# Minibinder mutations against a Gemmataceae Rdx family protein

The target was an Rdx family protein from Gemmataceae.

Target sequence: MKTVTIRRCPTCPNIGSHTDQLTSALRNDPNLNVRVVDGNKGEFNVEVDGRSINGTSGASLRTPEEVAAEIRGVEVASAG

Starting binder sequence: SFSVEDLRAAGFSPEAVVKFVNAQSGKELSEEEVLRRVLRKANELIKEIPSPQQLANQAILDVAEEIKNS

Folding the sequences together gives this model.
């Protein structure tokens, strides 16, 4: 089980809505413990066991499935 | 000033930004138009948000919402 911490601006409506969408999808994964904490203005950062996973596109620009696959260390398959 | 090079250095590829903004807004704006709006927004916020990554996050999400409502 891995702890996923999402640090984000608590007063930014657009970042907040994005955070809600991501957390809803991640909480369906029983291998993840998801928590949300307050951050600075403009902040949206995803950490797994204390390590930031900001990639080429930033965590804010990824689908919940892409984030979950990266957290597990598995590449996302584009087609079956 | 905040440029496309600054955006890329902060970890945001222009391609991913354009895809995200169009998906969130339900529109099909060109890469040039999306980036212009994002960079303009970022330059308006640069005094309030000194971190390039946080600045880009805010600008991208704000622009997506603005386009969605237009």

All structures and binding effects here are model predictions, and experiments might show something different.

## Step 1

Mutating asparagine 57 to glutamine and glutamate 65 to aspartate, both in helix 4, made the binder less likely to bind, by the model. Asn57 had hydrogen-bonded to the target's Gly42 backbone and Ser60, while Glu65 lay against target Asn14. Altered side-chain lengths may have spoiled these contacts, but the variant could not be placed reliably. The starting design remained the baseline.

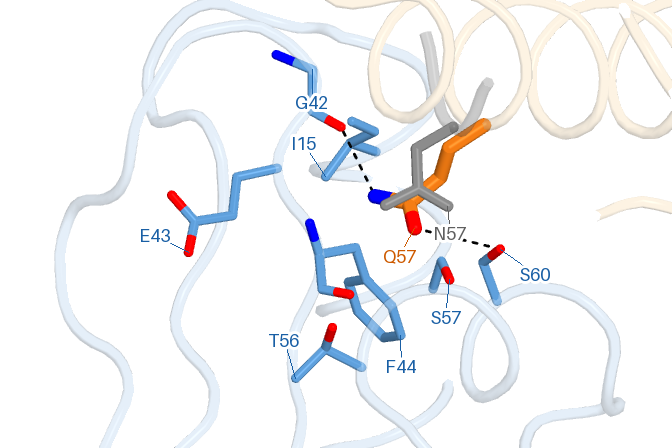
Asparagine 57 to glutamine near target Gly42 and Ser60, with the old side chain gray, the new one orange and target residues blue. Here and below, any dashes link polar atoms that lie close in one sampled model; the text counts only contacts that most of the models share.

## Step 2

Predicted binding became far less likely with serine 13 to histidine, isoleucine 49 to tryptophan and isoleucine 60 to leucine. Among the binder's loop residues, Ser13 had no consistent contact and Ile49 rested against target Lys41; Ile60 in helix 4 met target Leu61. Reshaping either isoleucine may have disrupted the fit, although the variant's position was uncertain. It was discarded.

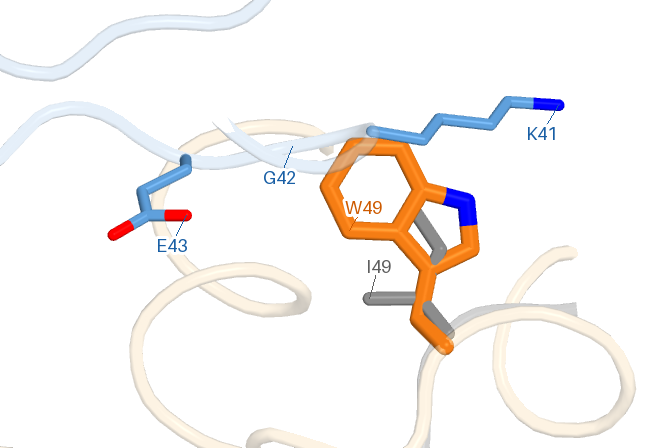
Isoleucine 49 to tryptophan, overlaid on the earlier pose, near target Lys41.

## Step 3

Two helix 4 mutations, glutamine 54 to aspartate and glutamine 58 to leucine, left the modelled likelihood of binding about the same. Asp54 retained contact with target Gly42 and Glu43 but brought a negative charge near that glutamate. Leu58 kept target Cys12 and added Lys41 and Gly42. Extra packing may have offset charge repulsion. The baseline stood.

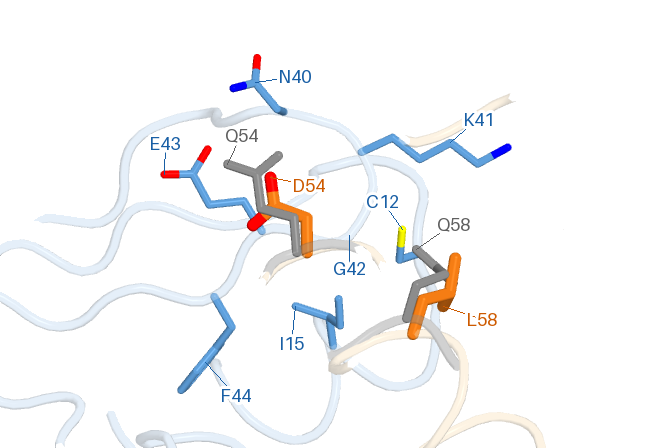
Glutamine 54 to aspartate and glutamine 58 to leucine near target Cys12, Lys41, Gly42 and Glu43.

## Step 4

The model rated a variant with serine 13 to valine, phenylalanine 20 to arginine and glutamate 65 to leucine much less likely to bind. Phe20, in helix 2, had touched target His18 and Leu61, a partly greasy surface probably ill suited to charged arginine. With the loop and Glu65 also changed, and no dependable complex, the cause stayed open. None was kept.

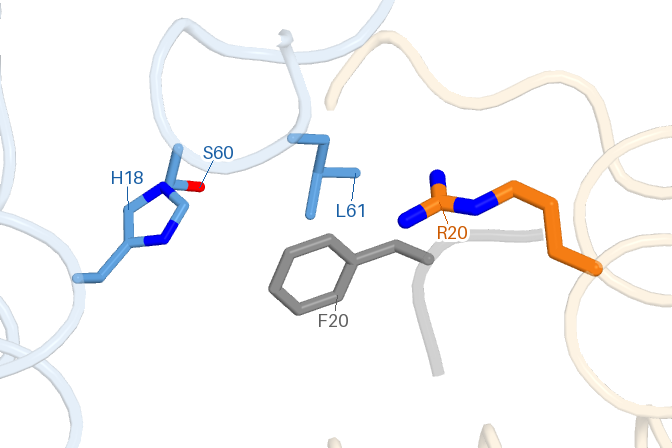
Phenylalanine 20 to arginine, overlaid on the earlier pose, near target His18 and Leu61.

## Step 5

Glutamate 48 to tryptophan with glutamine 54 to serine sharply lowered the predicted chance of binding. Glu48, in helix 3, had formed a salt bridge with target Lys41, which tryptophan cannot do. Serine also offered less surface for target Gly42 and Glu43. No convincing binding mode emerged, and both were dropped.

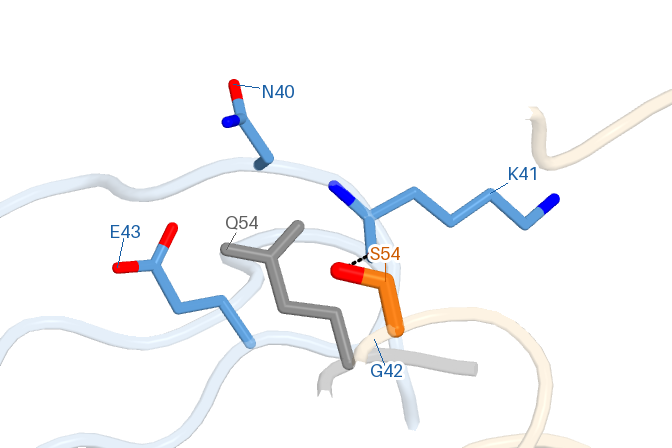
Glutamine 54 to serine near target Gly42 and Glu43.

## Step 6

With glutamine 54 to aspartate, glutamine 58 to leucine and leucine 61 to tryptophan, the binder was more likely to bind, by the model. Only Trp61 distinguished this variant from step 3, so the gain traced to it in this background. Where the helix 4 leucine had reached only target Ile15, the broad indole ring covered Asn14, Ile15 and His18.

That coverage apparently outweighed the loss of binder Asp62's hydrogen bond and Glu65's contact, both with target Asn14. Asp54 sat as in step 3, while Leu58 touched target Lys41 and Gly42 but not Cys12. All three mutations entered the baseline.

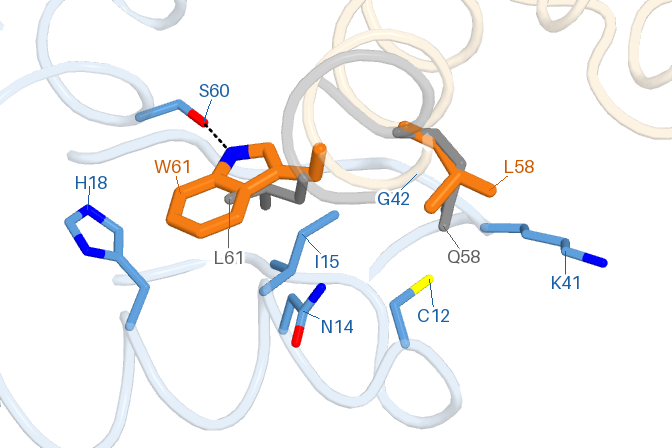
Leucine 61 to tryptophan and glutamine 58 to leucine near target Asn14, Ile15, His18, Lys41 and Gly42.

## Step 7

Aspartate 54 to histidine, asparagine 57 to serine and leucine 58 to tryptophan made binding far less likely in the model. His54 kept the same target neighbors without the charge conflict. However, the shorter Ser57 lost both hydrogen bonds and only grazed target Gly42, while Trp58 traded target Lys41 and Gly42 for Cys12 and Ile15. Either could have loosened the hold on the target's Gly42 loop. The baseline was retained.

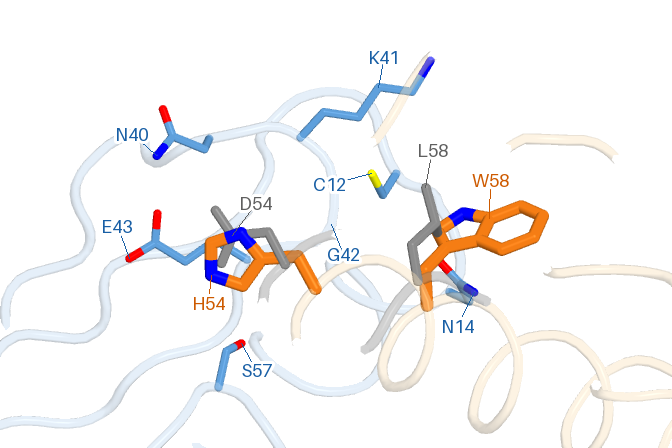
Aspartate 54 to histidine and leucine 58 to tryptophan near target Cys12, Lys41, Gly42 and Glu43.

## Step 8

The predicted likelihood of binding rose with phenylalanine 12 to tyrosine and isoleucine 46 to alanine. Tyr12, in a loop, lay against target Ser57 and Leu61 just as phenylalanine had. Position 46, in helix 3, had no persistent target contact in either form. These contacts did not explain the gain, and neither mutation was tested alone. Both joined the baseline.

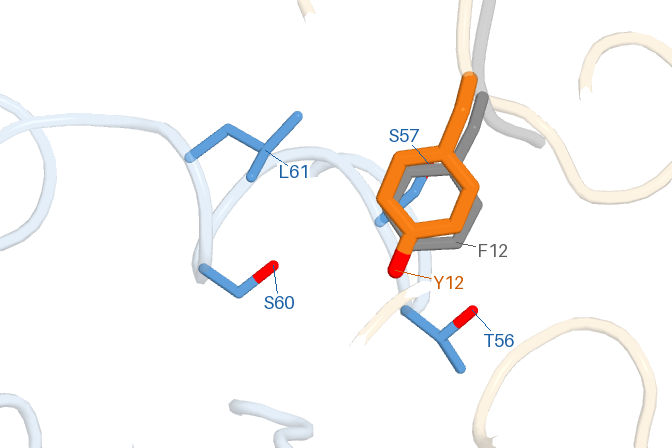
Phenylalanine 12 to tyrosine near target Ser57 and Leu61.

## Step 9

Combining phenylalanine 20 to tryptophan, isoleucine 49 to valine and aspartate 62 to tyrosine gave a design much less likely to bind, by the model. In the baseline, Phe20 contacted target Leu61, Ile49 met target Lys41, and Asp62 in helix 4 brushed target Asn14. Larger rings may have crowded the interface, or valine may have fallen short, but the docking was too uncertain to tell. All were discarded.

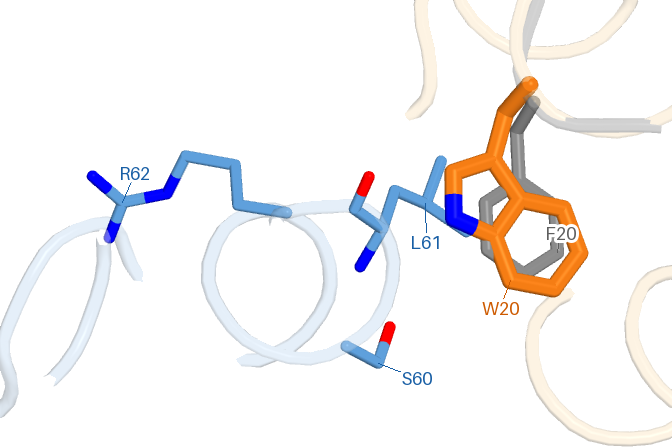
Phenylalanine 20 to tryptophan, overlaid on the earlier pose, near target Leu61.

## Step 10

Modelled binding was far less likely after aspartate 54 to lysine and asparagine 57 to glutamine. Lysine could in principle pair with target Glu43, yet no reliable complex formed. As in step 1, the longer glutamine may have missed the hydrogen bonds to target Gly42 and Ser60, though it was never tested alone. The baseline held.

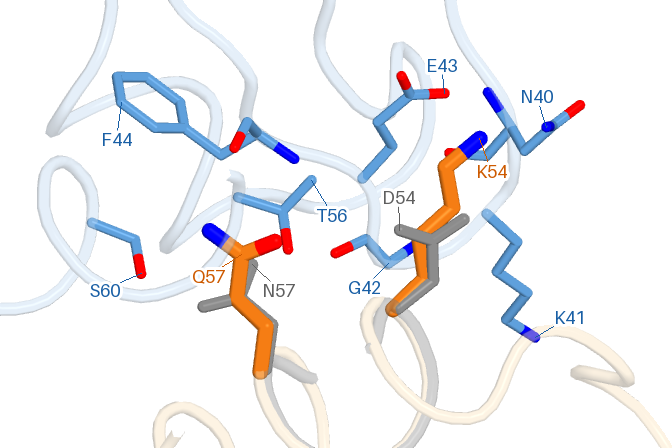
Aspartate 54 to lysine and asparagine 57 to glutamine, overlaid on the earlier pose, near target Gly42, Glu43 and Ser60.

## Step 11

Phenylalanine 20 to leucine plus glutamate 48 to lysine reduced the computed likelihood of binding. Leu20 still met target Leu61, but the charge reversal at 48 removed the salt bridge to target Lys41, a plausible cause. Binder Leu58 also lost target Cys12, a contact it had regained in the baseline. Neither mutation was kept.

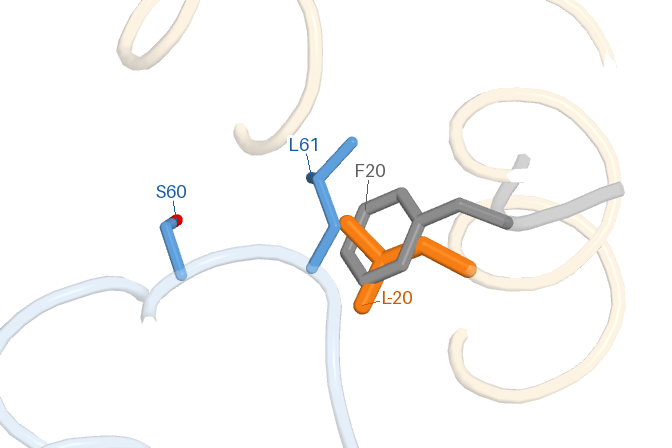
Phenylalanine 20 to leucine near target Ser60 and Leu61.

## Step 12

Alanine 10 to lysine and aspartate 62 to threonine left the binder much less likely to bind, by the model. Position 10, in helix 1, made no steady target contact before or after, and Thr62 gave up only a faint touch on target Asn14. Elsewhere, Tyr12 lost target Ser57 and Leu58 lost target Cys12, suggesting an indirect shift in fit. The variant was set aside.

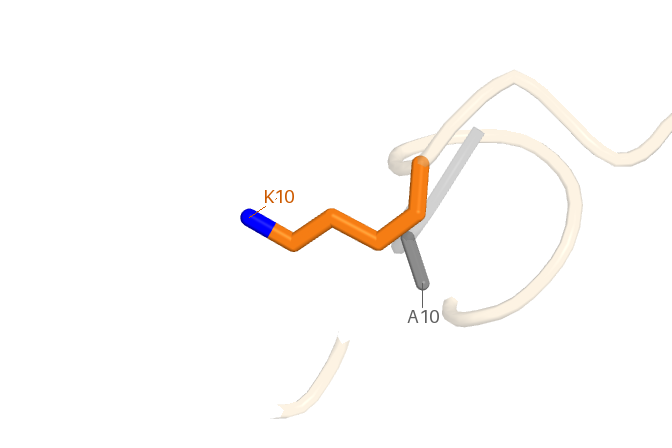
Alanine 10 to lysine, with no target residue close enough to be drawn.

## Step 13

The predicted chance of binding fell steeply with valine 17 to glutamate, aspartate 54 to glycine and isoleucine 60 to alanine. Val17 in helix 2 had skimmed target Leu61, and Ile60 had pressed against it. Adding charge and removing bulk there probably hurt, and glycine can destabilize a helix. The variant had no trustworthy placement and was dropped.

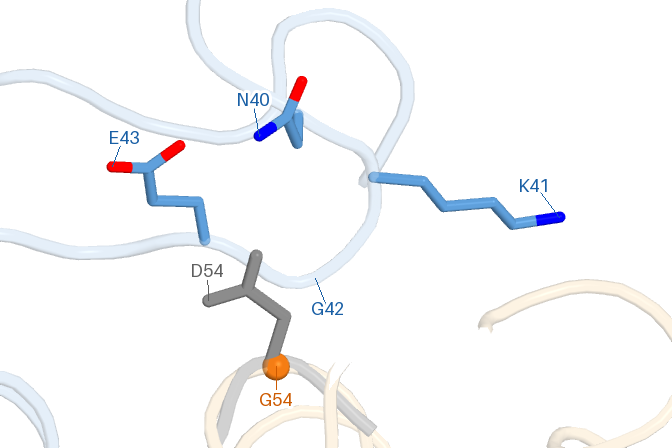
Aspartate 54 to glycine, overlaid on the earlier pose, near target Gly42 and Glu43.

## Step 14

Glutamine 53 to leucine, aspartate 54 to valine and aspartate 62 to asparagine made predicted binding far less likely. Gln53, in helix 4, had no regular target contact, and Asp62 only a marginal one. Branched, nonpolar valine may have suited neither the helix nor target Glu43, but the model found no clear complex. The baseline stayed.

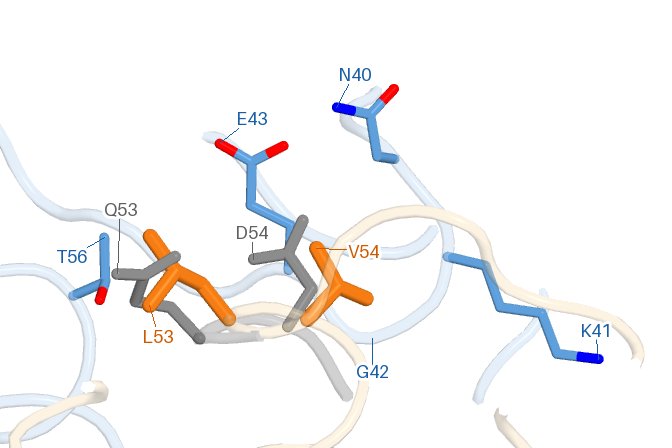
Aspartate 54 to valine and glutamine 53 to leucine, overlaid on the earlier pose, near target Gly42 and Glu43.

## Step 15

By the model, glutamine 53 to serine, aspartate 54 to glutamine and tryptophan 61 to leucine yielded a design much less likely to bind. Baseline Trp61 had covered target Asn14, Ile15 and His18 and made a backbone hydrogen bond to Asn14. Losing the ring was a likely contributor, given step 6, although the new contacts could not be established. None was carried forward.

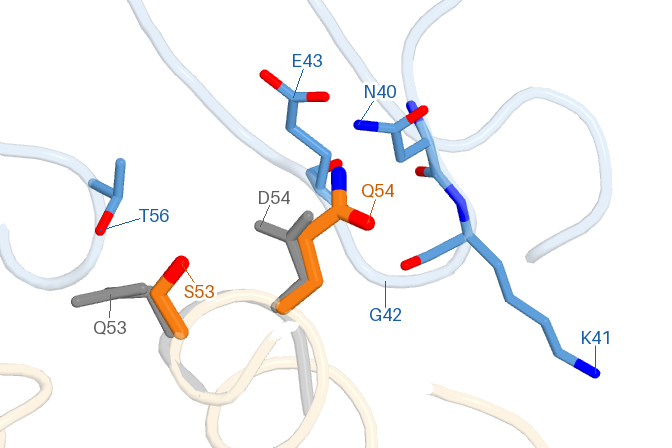
Aspartate 54 to glutamine and glutamine 53 to serine, overlaid on the earlier pose, near target Gly42 and Glu43.

## Step 16

Serine 25 to threonine with tryptophan 61 to asparagine greatly lowered the modelled likelihood of binding. Position 25, in helix 2, had no lasting target contact either way. The smaller, polar Asn61 kept target Asn14 and Ile15 but lost His18 and the backbone hydrogen bond, which probably accounted for the decline. Both were discarded.

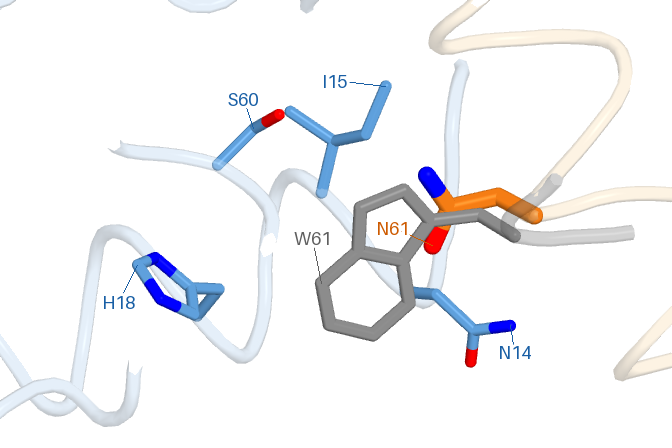
Tryptophan 61 to asparagine near target Asn14, Ile15 and His18.

## Final design and target preferences

The step 8 design was the best overall, carrying Tyr12, Ala46, Asp54, Leu58 and Trp61. By the model, it was far more likely to bind than the starting design, and its interface was predicted with confidence.

Final binder sequence: SFSVEDLRAAGYSPEAVVKFVNAQSGKELSEEEVLRRVLRKANELAKEIPSPQDLANLAIWDVAEEIKNS

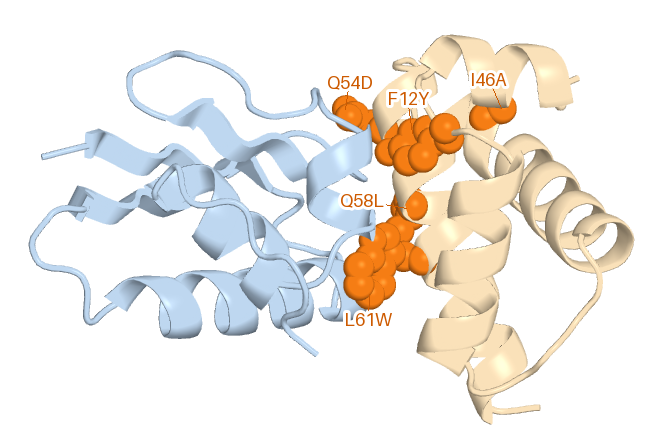
The final complex, with the target pale blue, the binder pale orange and side chains that differ from the start as orange spheres.

The predictions most clearly favored a large aromatic residue at binder position 61, spanning target Asn14, Ile15 and His18. Around target Leu61, they favored hydrophobic cover from Tyr12, Phe20 and Ile60.

Along the target's Lys41 to Glu43 loop, the preferred design offered acidic Glu48 for the salt bridge, aliphatic Ile49 and Leu58 for packing, and Asn57 for hydrogen bonds to target Gly42 and Ser60. Asp54 was tolerated beside target Glu43, without evidence that it helped.

The predictions argued against shrinking binder position 61, resizing Asn57, removing the acid at 48, or placing charge beside target Leu61. These cautions remain inferences, because each came from mutations made in combination.